Engineer: A glutamate sits among leucines on a helix of our target, a helix-turn-helix protein from Actinomycetes, possibly one domain of it. How does the nanobody meet it?

The target sequence is: MVGGLARKTAPRDLARDPESWPDSAIDDVAARVVQAIARALALALEREKRSLRQVSTGSGVNRQAISDLLAGRCWPDIVTVARLEDFLAVPLYPRDGMRSTHQNRPSRSQGNPSQGTTK

The starting nanobody is: QVQLQESGGGLVQPGGSLRLSCAASGFISELSIMSWVRQAPGEGREWVSSIHLLVGLIYYADSVKGRFTIARDNVKNTLYLLMDSLKSDDTAVYYCARRSITSPPGAYDYWGQGTQVTVSS

This is the structural model for those sequences.
């Protein structure tokens, strides 16, 4: 139970549509925070064109931990997020009230099954 | 940037099999959703299958479930579509395409040139 909390359900499984992670509505406040962190991390990696290995080497965070965070499979501890923020030099913890990460309603991520919306 | 090149198409009889390949050059992020999309003559593009590279989740269109298999060779950086029990309805140009998990569905940013599959008796 790395990270200090013994939670039975992974963050992505608390989302209304886990297959849309990290782009789904989530009622659970803690899982919304994790989704915001995962989405910010994914956007930073895409912008910088960095592999998980490069981020692992630079931040000191285990590659599997980065993968699990991105996939919503774990509850990240504050040390993990802090090291990633430090290496990437961008905020990962939400600082503006958490609404920006789930303002997009699920209909856009679920609206066209013929275009691979079934993740 | 990234270049995607499909191969393995051809002429086959109904009930036959083909293996399509999509060779990628350049960086393919682990945050990619790789897809096969096909286009029959005179029709729009139809999504066939996807693999979510980060977690390995695989999805198929209902029209191909049980007949097609998407797979990846990490060593060769190549995506495959194994097609069994082919029907005339499967005749199309097959494209390999990539999008990010942060992009809207259908918003592919890289496409291959396509490979023709023709199923005729």
């Amino acid at each position: 139970m790395v990270g200090g909390l013994a939670r039975k359900t992974a963050p992505r499984d608390l989302a209304r549509d886990p297959e849309s992670w990290p782009d789904s509505a989530i009622d659970d406040v803690a899982a919304r925070v994790v989704q915001a962190i995962a989405r910010a991390l994914a956007l930073a990696l895409e912008r910088e064109k960095r592999s998980l290995r490069q981020v692992s080497t630079g931040s000191g965070v285990n590659r599997q931990a980065i993968s699990d965070l991105l996939a919503g499979r774990c509850w990240p501890d504050i040390v993990t997020v802090a090291r990633l923020e430090d290496f990437l030099a961008v905020p990962l913890y939400p600082r503006d009230g958490m609404r920006s990460t789930h303002q997009n309603r699920p209909s856009r991520s679920q609206g066209n099954p013929s275009q691979g919306t079934t993740k | 940037q990234v270049q995607l090149q499909e191969s393995g198409g051809g002429l086959v009889q109904p009930g036959g099999s083909l293996r399509l390949s999509c060779a990628a050059s350049g960086f393919i992020s682990e945050l990619s959703i790789m897809s096969w999309v096909r286009q029959a003559p005179g029709e729009g593009r139809e999504w066939v299958s996807s693999i979510h590279l980060l977690v390995g989740l695989i999805y198929y269109a209902d029209s191909v479930k049980g007949r097609f298999t998407i797979a990846r060779d990490n060593v060769k950086n190549t995506l495959y579509l194994l097609m069994d029990s082919l029907k005339s309805d499967d005749t199309a140009v097959y494209y390999c395409a990539r999008r990010s998990i942060t992009s809207p569905p259908g918003a592919y940013d890289y496409w291959g040139q396509g490979t023709q599959v023709t199923v005729s008796s």

Analyst: That is target Glu46, numbering sequentially along each chain. Binder Arg98 forms a salt bridge with it, Ser29 makes a hydrogen bond, and Leu31 and Ser100 rest against it. All structures and rankings here are computed, not measured.

Engineer: What do Ser29→Thr and Glu30→Ala in CDR1 do, with Arg99→His in CDR3?

Analyst: The mutant ranks lower, so the starting design remains our template, the best so far. No reliable pose emerges. Binder Glu30 pairs with target Arg63 and hydrogen-bonds to the target's Leu52 backbone. An alanine side chain can do neither, which may contribute.

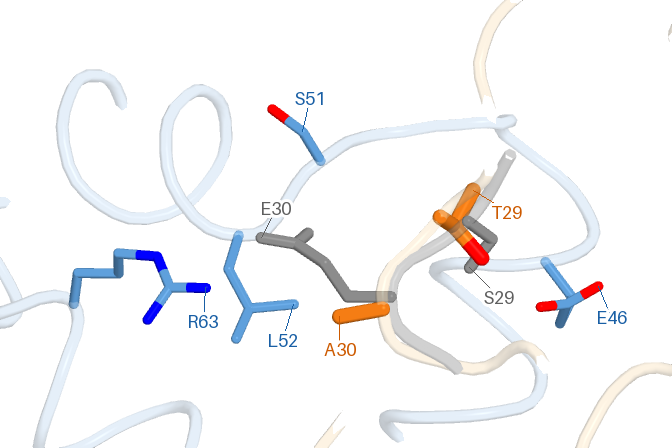
Glu30→Ala and Ser29→Thr are overlaid on the template's pose, with old side chains gray, new ones orange, and target Glu46, Leu52 and Arg63 blue. Each close-up shows one of several predicted models, with close polar atoms joined by dashes; the text goes by what most predictions agree on, which may be fewer bonds.

Engineer: And Leu31→Asp, Leu54→Ile, Ser100→Asp and Thr102→Ser?

Analyst: Predicted binding is reduced, and the placement is uncertain. Binder Leu31 lies against target Ala42, Leu45, Glu46 and Leu70, a largely hydrophobic patch. Aspartate probably suits it poorly, and both new carboxylates could repel Glu46.

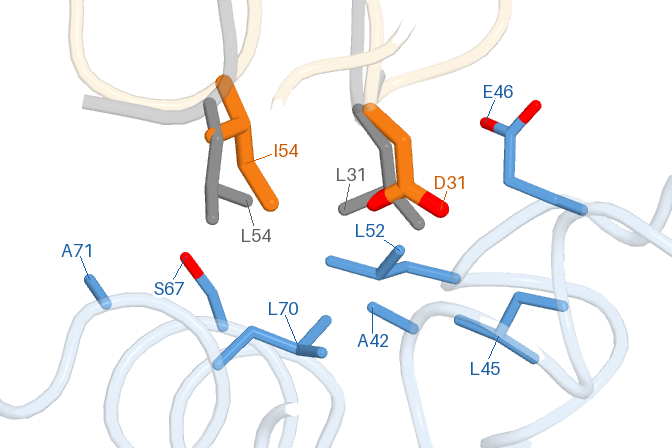
Leu54→Ile and Leu31→Asp are overlaid on the template's pose near target Leu45, Glu46, Ser67 and Leu70.

Engineer: How about Phe27→Arg, Glu30→Ile, Leu57→Asp and Tyr108→Asn?

Analyst: They are predicted to be deleterious, with no dependable pose. Isoleucine cannot keep binder Glu30's polar contacts, and replacing Phe27 may put a positive charge beside target Lys49.

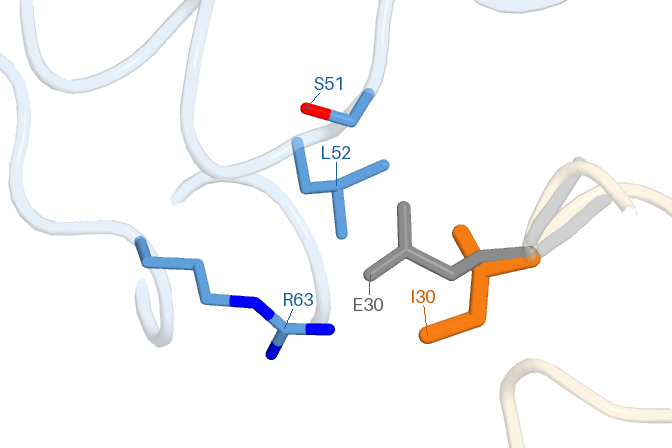
Glu30→Ile is overlaid on the template's pose beside target Ser51, Leu52 and Arg63.

Engineer: What about Val55→Tyr and Leu57→Ser in CDR2, with Pro105→Arg in CDR3?

Analyst: This ranks far higher and becomes the template. The pose shifts, and binder Arg105 forms salt bridges with Asp17 and Glu19 in an acidic target loop, whereas proline hardly reaches the target. Binder Tyr55 keeps valine's contact with target Ala71 and adds Arg12 and Trp21, hydrogen-bonding to the latter's backbone. Binder position 57 still only grazes Arg12. Charge pairing plausibly helps, but no substitution is isolated.

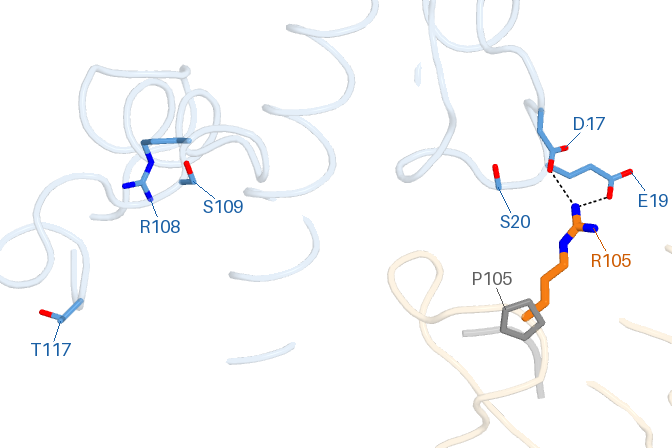
Pro105→Arg is shown with target Asp17, Glu19 and Ser20.

Engineer: What follows from Leu31→Ile, Tyr55→Gly and Arg98→Lys?

Analyst: Predicted binding is improved, and all three carry forward. The local contacts don't explain it: binder Ile31 loses target Leu45, while binder Gly55 and Lys98 have no steady partners. The shifted pose may compensate. Binder Ser29 loses its hydrogen bond to Glu46, but Ser100 gains one, and Arg105 bonds to target Ser20.

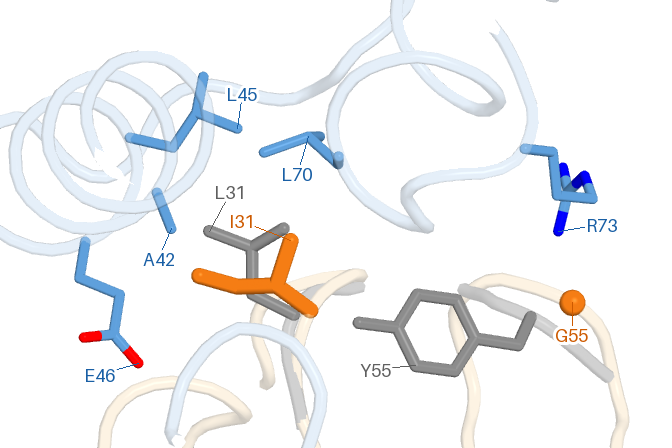
Leu31→Ile and Tyr55→Gly are shown near target Ala42, Glu46, Leu70 and Arg73, with the old binder overlaid on the new pose.

Engineer: And Phe27→Glu, Ser29→Arg, Arg99→Gln and Arg105→His?

Analyst: That mutant ranks far lower and cannot be placed reliably. Histidine is shorter than arginine and mostly uncharged, so it probably forfeits binder Arg105's salt bridge to target Asp17. The other substitutions may share the blame.

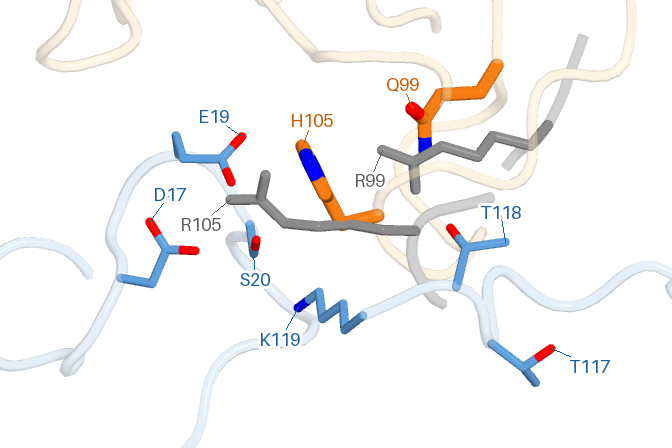
Arg105→His and Arg99→Gln are shown with target Asp17, Ser20, Thr118 and Lys119.

Engineer: How do Leu54→Val, Thr102→Val and Tyr108→Phe fare?

Analyst: Predicted binding is reduced. Binder Val102 keeps the backbone hydrogen bond to target Arg39 and adds packing against Ala42 and Leu43. However, the pose moves, binder Val54 loses target Ala71, and binder Phe108 loses target Thr118. Extra hydrophobic contact in one place doesn't guarantee a better rank.

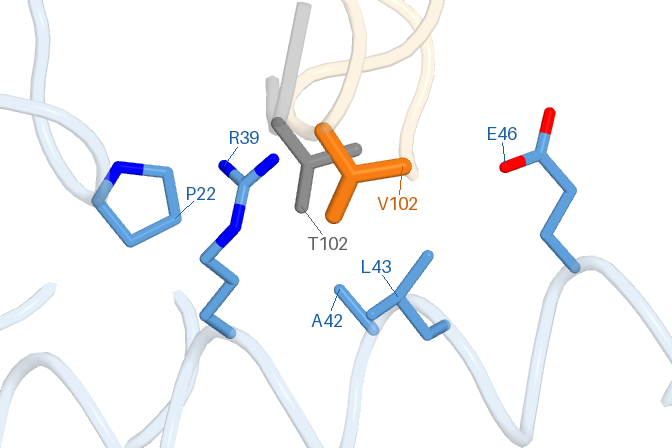
Thr102→Val is shown with target Arg39, Ala42, Leu43 and Glu46.

Engineer: What about Ile31→Leu, Thr102→Val, Gly106→Phe and Tyr108→Phe?

Analyst: The set is predicted to be strongly deleterious. In an altered pose, binder position 31 trades target Ala42, Glu46 and Leu70 for Leu45, and binder positions 106 and 108 let go of target Thr118. Gly106 makes that contact through its backbone, perhaps in a conformation phenylalanine disfavors.

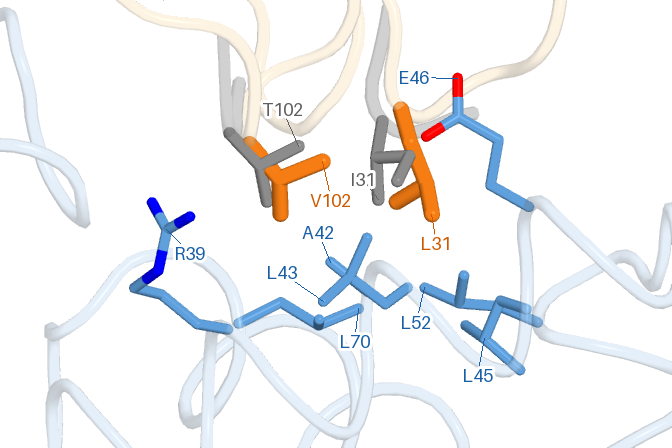
Thr102→Val and Ile31→Leu are shown with target Arg39, Leu43, Leu45 and Leu70.

Engineer: And Leu54→Phe, Tyr59→Asp, Ser100→Asp and Arg105→Gly?

Analyst: Predicted binding is greatly reduced, with the pose unresolved. Glycine removes the binder's charge facing target Asp17, aspartate puts an acid beside Glu46, and phenylalanine may crowd target Ser67, Leu70 and Ala71. Any of these could matter.

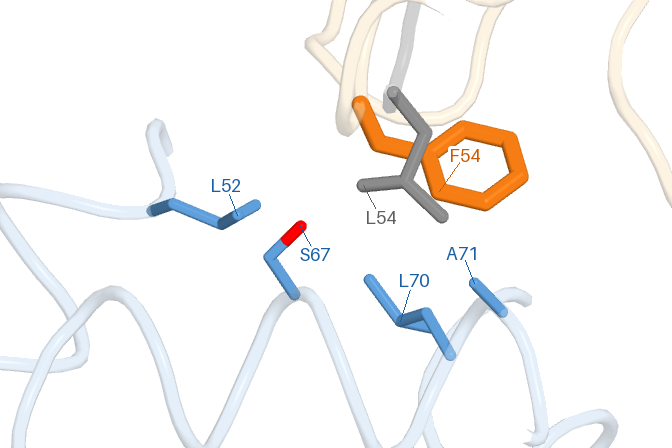
Leu54→Phe is shown with target Ser67, Leu70 and Ala71.

Engineer: What do Tyr59→Ser, Ser100→Asp and Pro104→Leu give?

Analyst: A far lower rank, and no trustworthy pose. Binder Ser100's hydroxyl can donate a hydrogen bond to Glu46, whereas aspartate would probably repel it. Losing binder Tyr59's contact with target Lys119, or proline's rigidity, could also count.

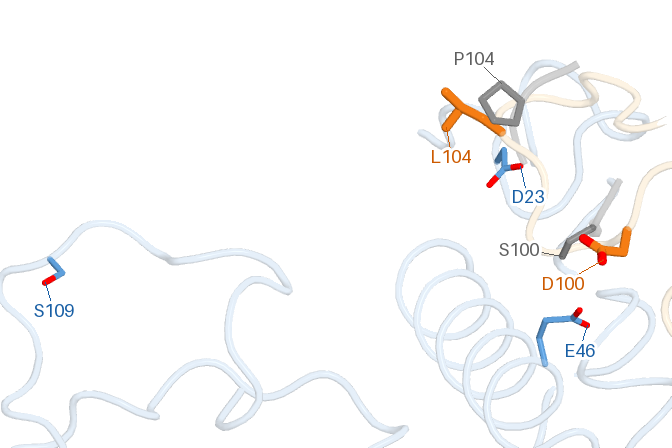
Pro104→Leu and Ser100→Asp are shown with target Asp23, Glu46 and Ser109.

Engineer: How about Ile31→Leu, Leu54→Val and Ser57→Asp?

Analyst: Together they are predicted to be neutral, so the template stays. Binder Asp57 gains salt bridges to target Arg12 and Arg73, and the shifted pose brings binder Trp47 and Ser50 onto target Glu19. Meanwhile, binder Leu31 swaps target Leu70 for Leu45, and binder Val54 loses target Ala71. Gains and losses may cancel.

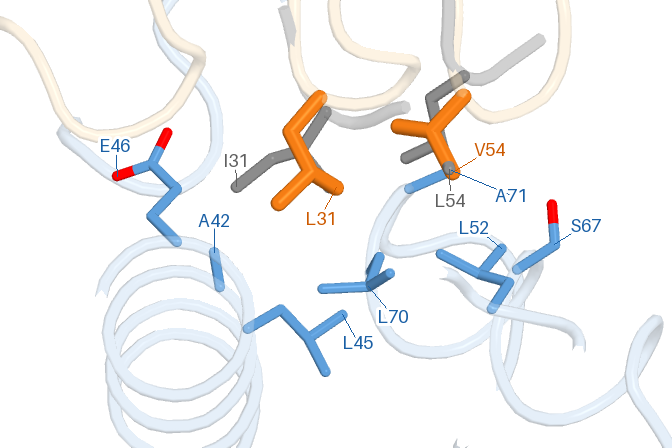
Ile31→Leu and Leu54→Val are shown with target Leu45, Glu46, Ser67 and Leu70.

Engineer: And Ile33→Trp, Ser35→Asp and Tyr108→His?

Analyst: This ranks much lower, without a credible pose. Binder Tyr108 leans on target Thr118, but binder Ile33 and Ser35 have little or no target contact, so contacts explain little. Added bulk and charge might disturb the nanobody's own packing.

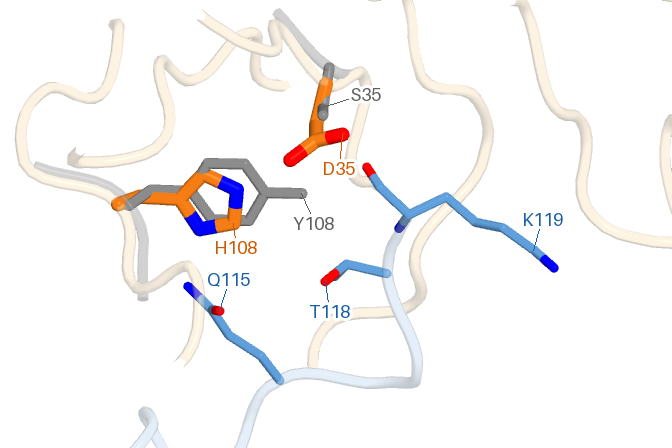
Tyr108→His and Ser35→Asp are overlaid on the template's pose near target Gln115, Thr118 and Lys119.

Engineer: What happens with Glu30→Ala, Ser100→Gly and Tyr108→Val?

Analyst: Predicted binding is sharply reduced, and the arrangement is uncertain. All three side chains shrink, probably sacrificing the salt bridge to target Arg63, the hydrogen bond to Glu46 and the contact with Thr118.

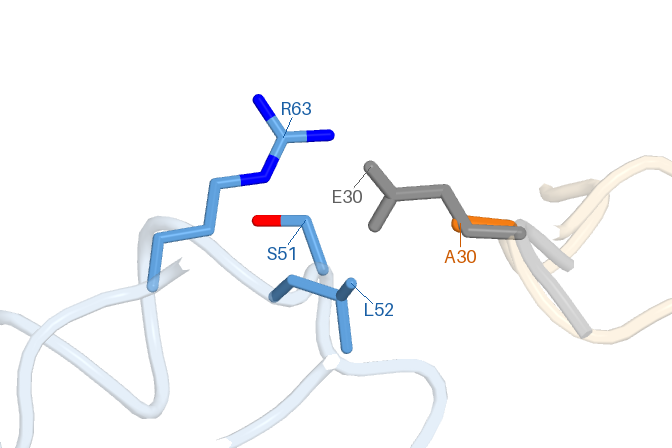
Glu30→Ala is shown with target Ser51, Leu52 and Arg63.

Engineer: And Glu30→Ile, His52→Phe and Leu54→Phe?

Analyst: They are predicted to be highly deleterious, again with no settled pose. Binder Glu30's polar group is gone, and the phenyl rings may fit poorly in CDR2. Their separate effects are unknown.

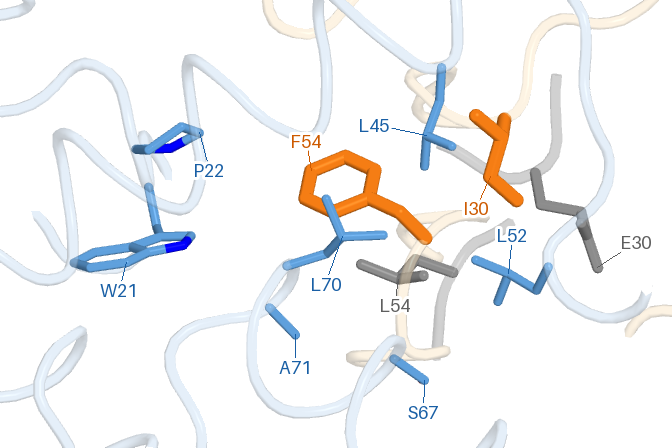
Leu54→Phe and Glu30→Ile are shown with target Leu52, Ser67, Leu70 and Ala71.

Engineer: What about Glu30→Tyr, Ile31→Leu, Leu54→Val and Lys98→Arg?

Analyst: The combination is predicted to be beneficial and becomes the template. Binder Tyr30 gives up the Arg63 salt bridge but lies against target Leu45, Ser51 and Leu52 and hydrogen-bonds to the Arg50 backbone. Binder Arg98 regains its salt bridge to Glu46, and Trp47 and Ser50 engage target Glu19 as the pose shifts. Binder Leu31 and Val54 also occur in the neutral mutant, which points to Tyr30, Arg98 or both without proving it.

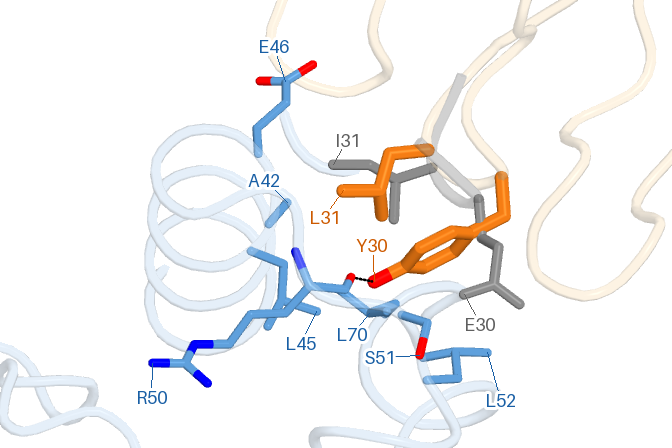
Glu30→Tyr and Ile31→Leu are shown with target Leu45, Glu46, Arg50, Ser51 and Leu52.

Engineer: How do Leu31→Phe, Thr102→Gln and Pro104→Gly compare?

Analyst: They rank far lower, with no reliable placement. In the template, binder Leu31 fits against target Leu45, Glu46 and Leu70, while binder Thr102 touches target Ala42 and Leu43 and hydrogen-bonds to Glu46. Larger side chains may not fit, and glycine may loosen CDR3.

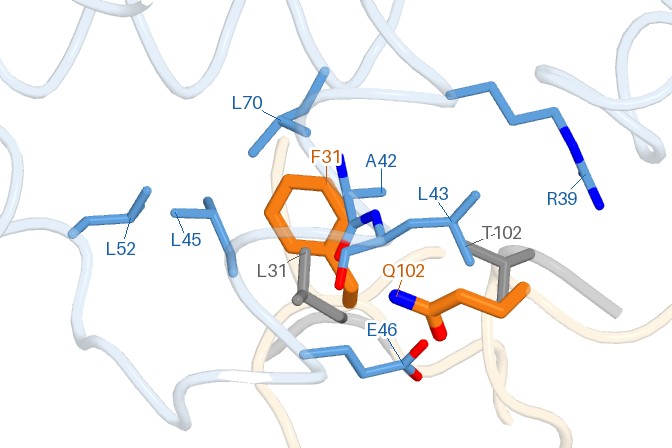
Leu31→Phe and Thr102→Gln are overlaid on the template's pose near target Ala42, Leu43, Leu45 and Glu46.

Engineer: And Tyr30→His, Ser50→Gly and Arg99→Asp?

Analyst: Predicted binding is much reduced, and the pose is in doubt. The template holds target Glu19 through a hydrogen bond from binder Ser50 and a salt bridge from Arg99. Removing the hydroxyl and reversing the charge probably undo that, and histidine may fall short of tyrosine's contacts.

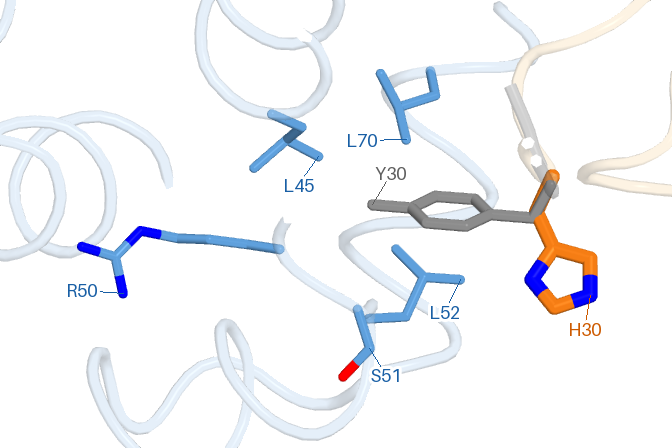
Tyr30→His is overlaid on the template's pose near target Leu45, Arg50, Ser51 and Leu52.

Engineer: What about Tyr30→Thr, Ser35→Lys and Val54→Thr?

Analyst: The mutant ranks far lower and has no convincing pose. Threonine lacks binder Tyr30's reach, and at position 54 it brings a hydroxyl toward target Leu70. Either may be costly, as may lysine's bulk where binder Ser35 only brushes target Glu19.

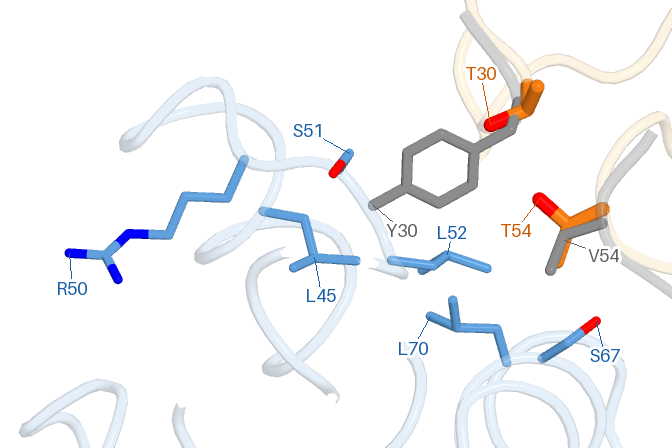
Tyr30→Thr and Val54→Thr are shown with target Leu45, Arg50, Ser67 and Leu70.

Engineer: Which design ranks highest overall?

Analyst: The current template, which ranks far above the start and has a confidently predicted interface. Its net substitutions are Glu30→Tyr, Leu54→Val, Val55→Gly, Leu57→Ser and Pro105→Arg.

Its sequence is: QVQLQESGGGLVQPGGSLRLSCAASGFISYLSIMSWVRQAPGEGREWVSSIHLVGGSIYYADSVKGRFTIARDNVKNTLYLLMDSLKSDDTAVYYCARRSITSPRGAYDYWGQGTQVTVSS

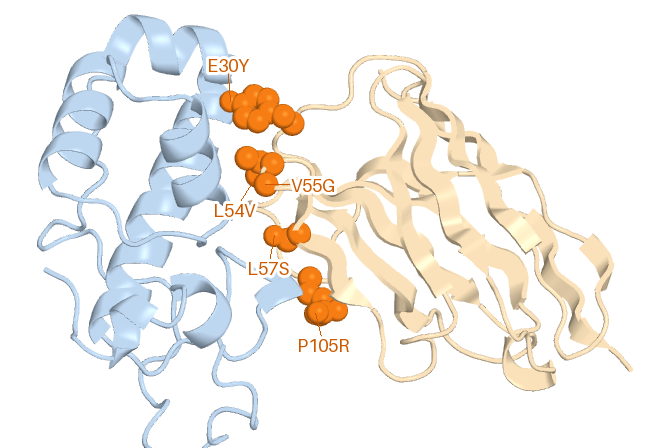
The whole final complex shows the target in pale blue and the binder in pale orange, with side chains that differ from the start as orange spheres.

Engineer: So what does this target want from a binder?

Analyst: The predictions favor positive charges and hydrogen-bond donors around its acids. Binder Arg98, Ser100 and Thr102 surround target Glu46. Binder Arg99, Arg105 and Ser50 engage target Glu19, with the binder's Trp47 and Tyr59 rings alongside, and Arg105 also reaches target Asp17.

They also favor hydrophobic side chains of matching size: binder Tyr30 against target Leu45 and Leu52, leucine or isoleucine at binder position 31, leucine or valine at 54 beside target Leu70, and binder Ile101 against target Pro22 and Ala42.

They disfavor mutants with aspartate at binder positions 31, 99 or 100, phenylalanine at 31 or 54, alanine, isoleucine, histidine or threonine at 30, a charge at 35, or loss of Arg105. Every mutant combines substitutions, so each preference is an inference, and real binding remains unknown.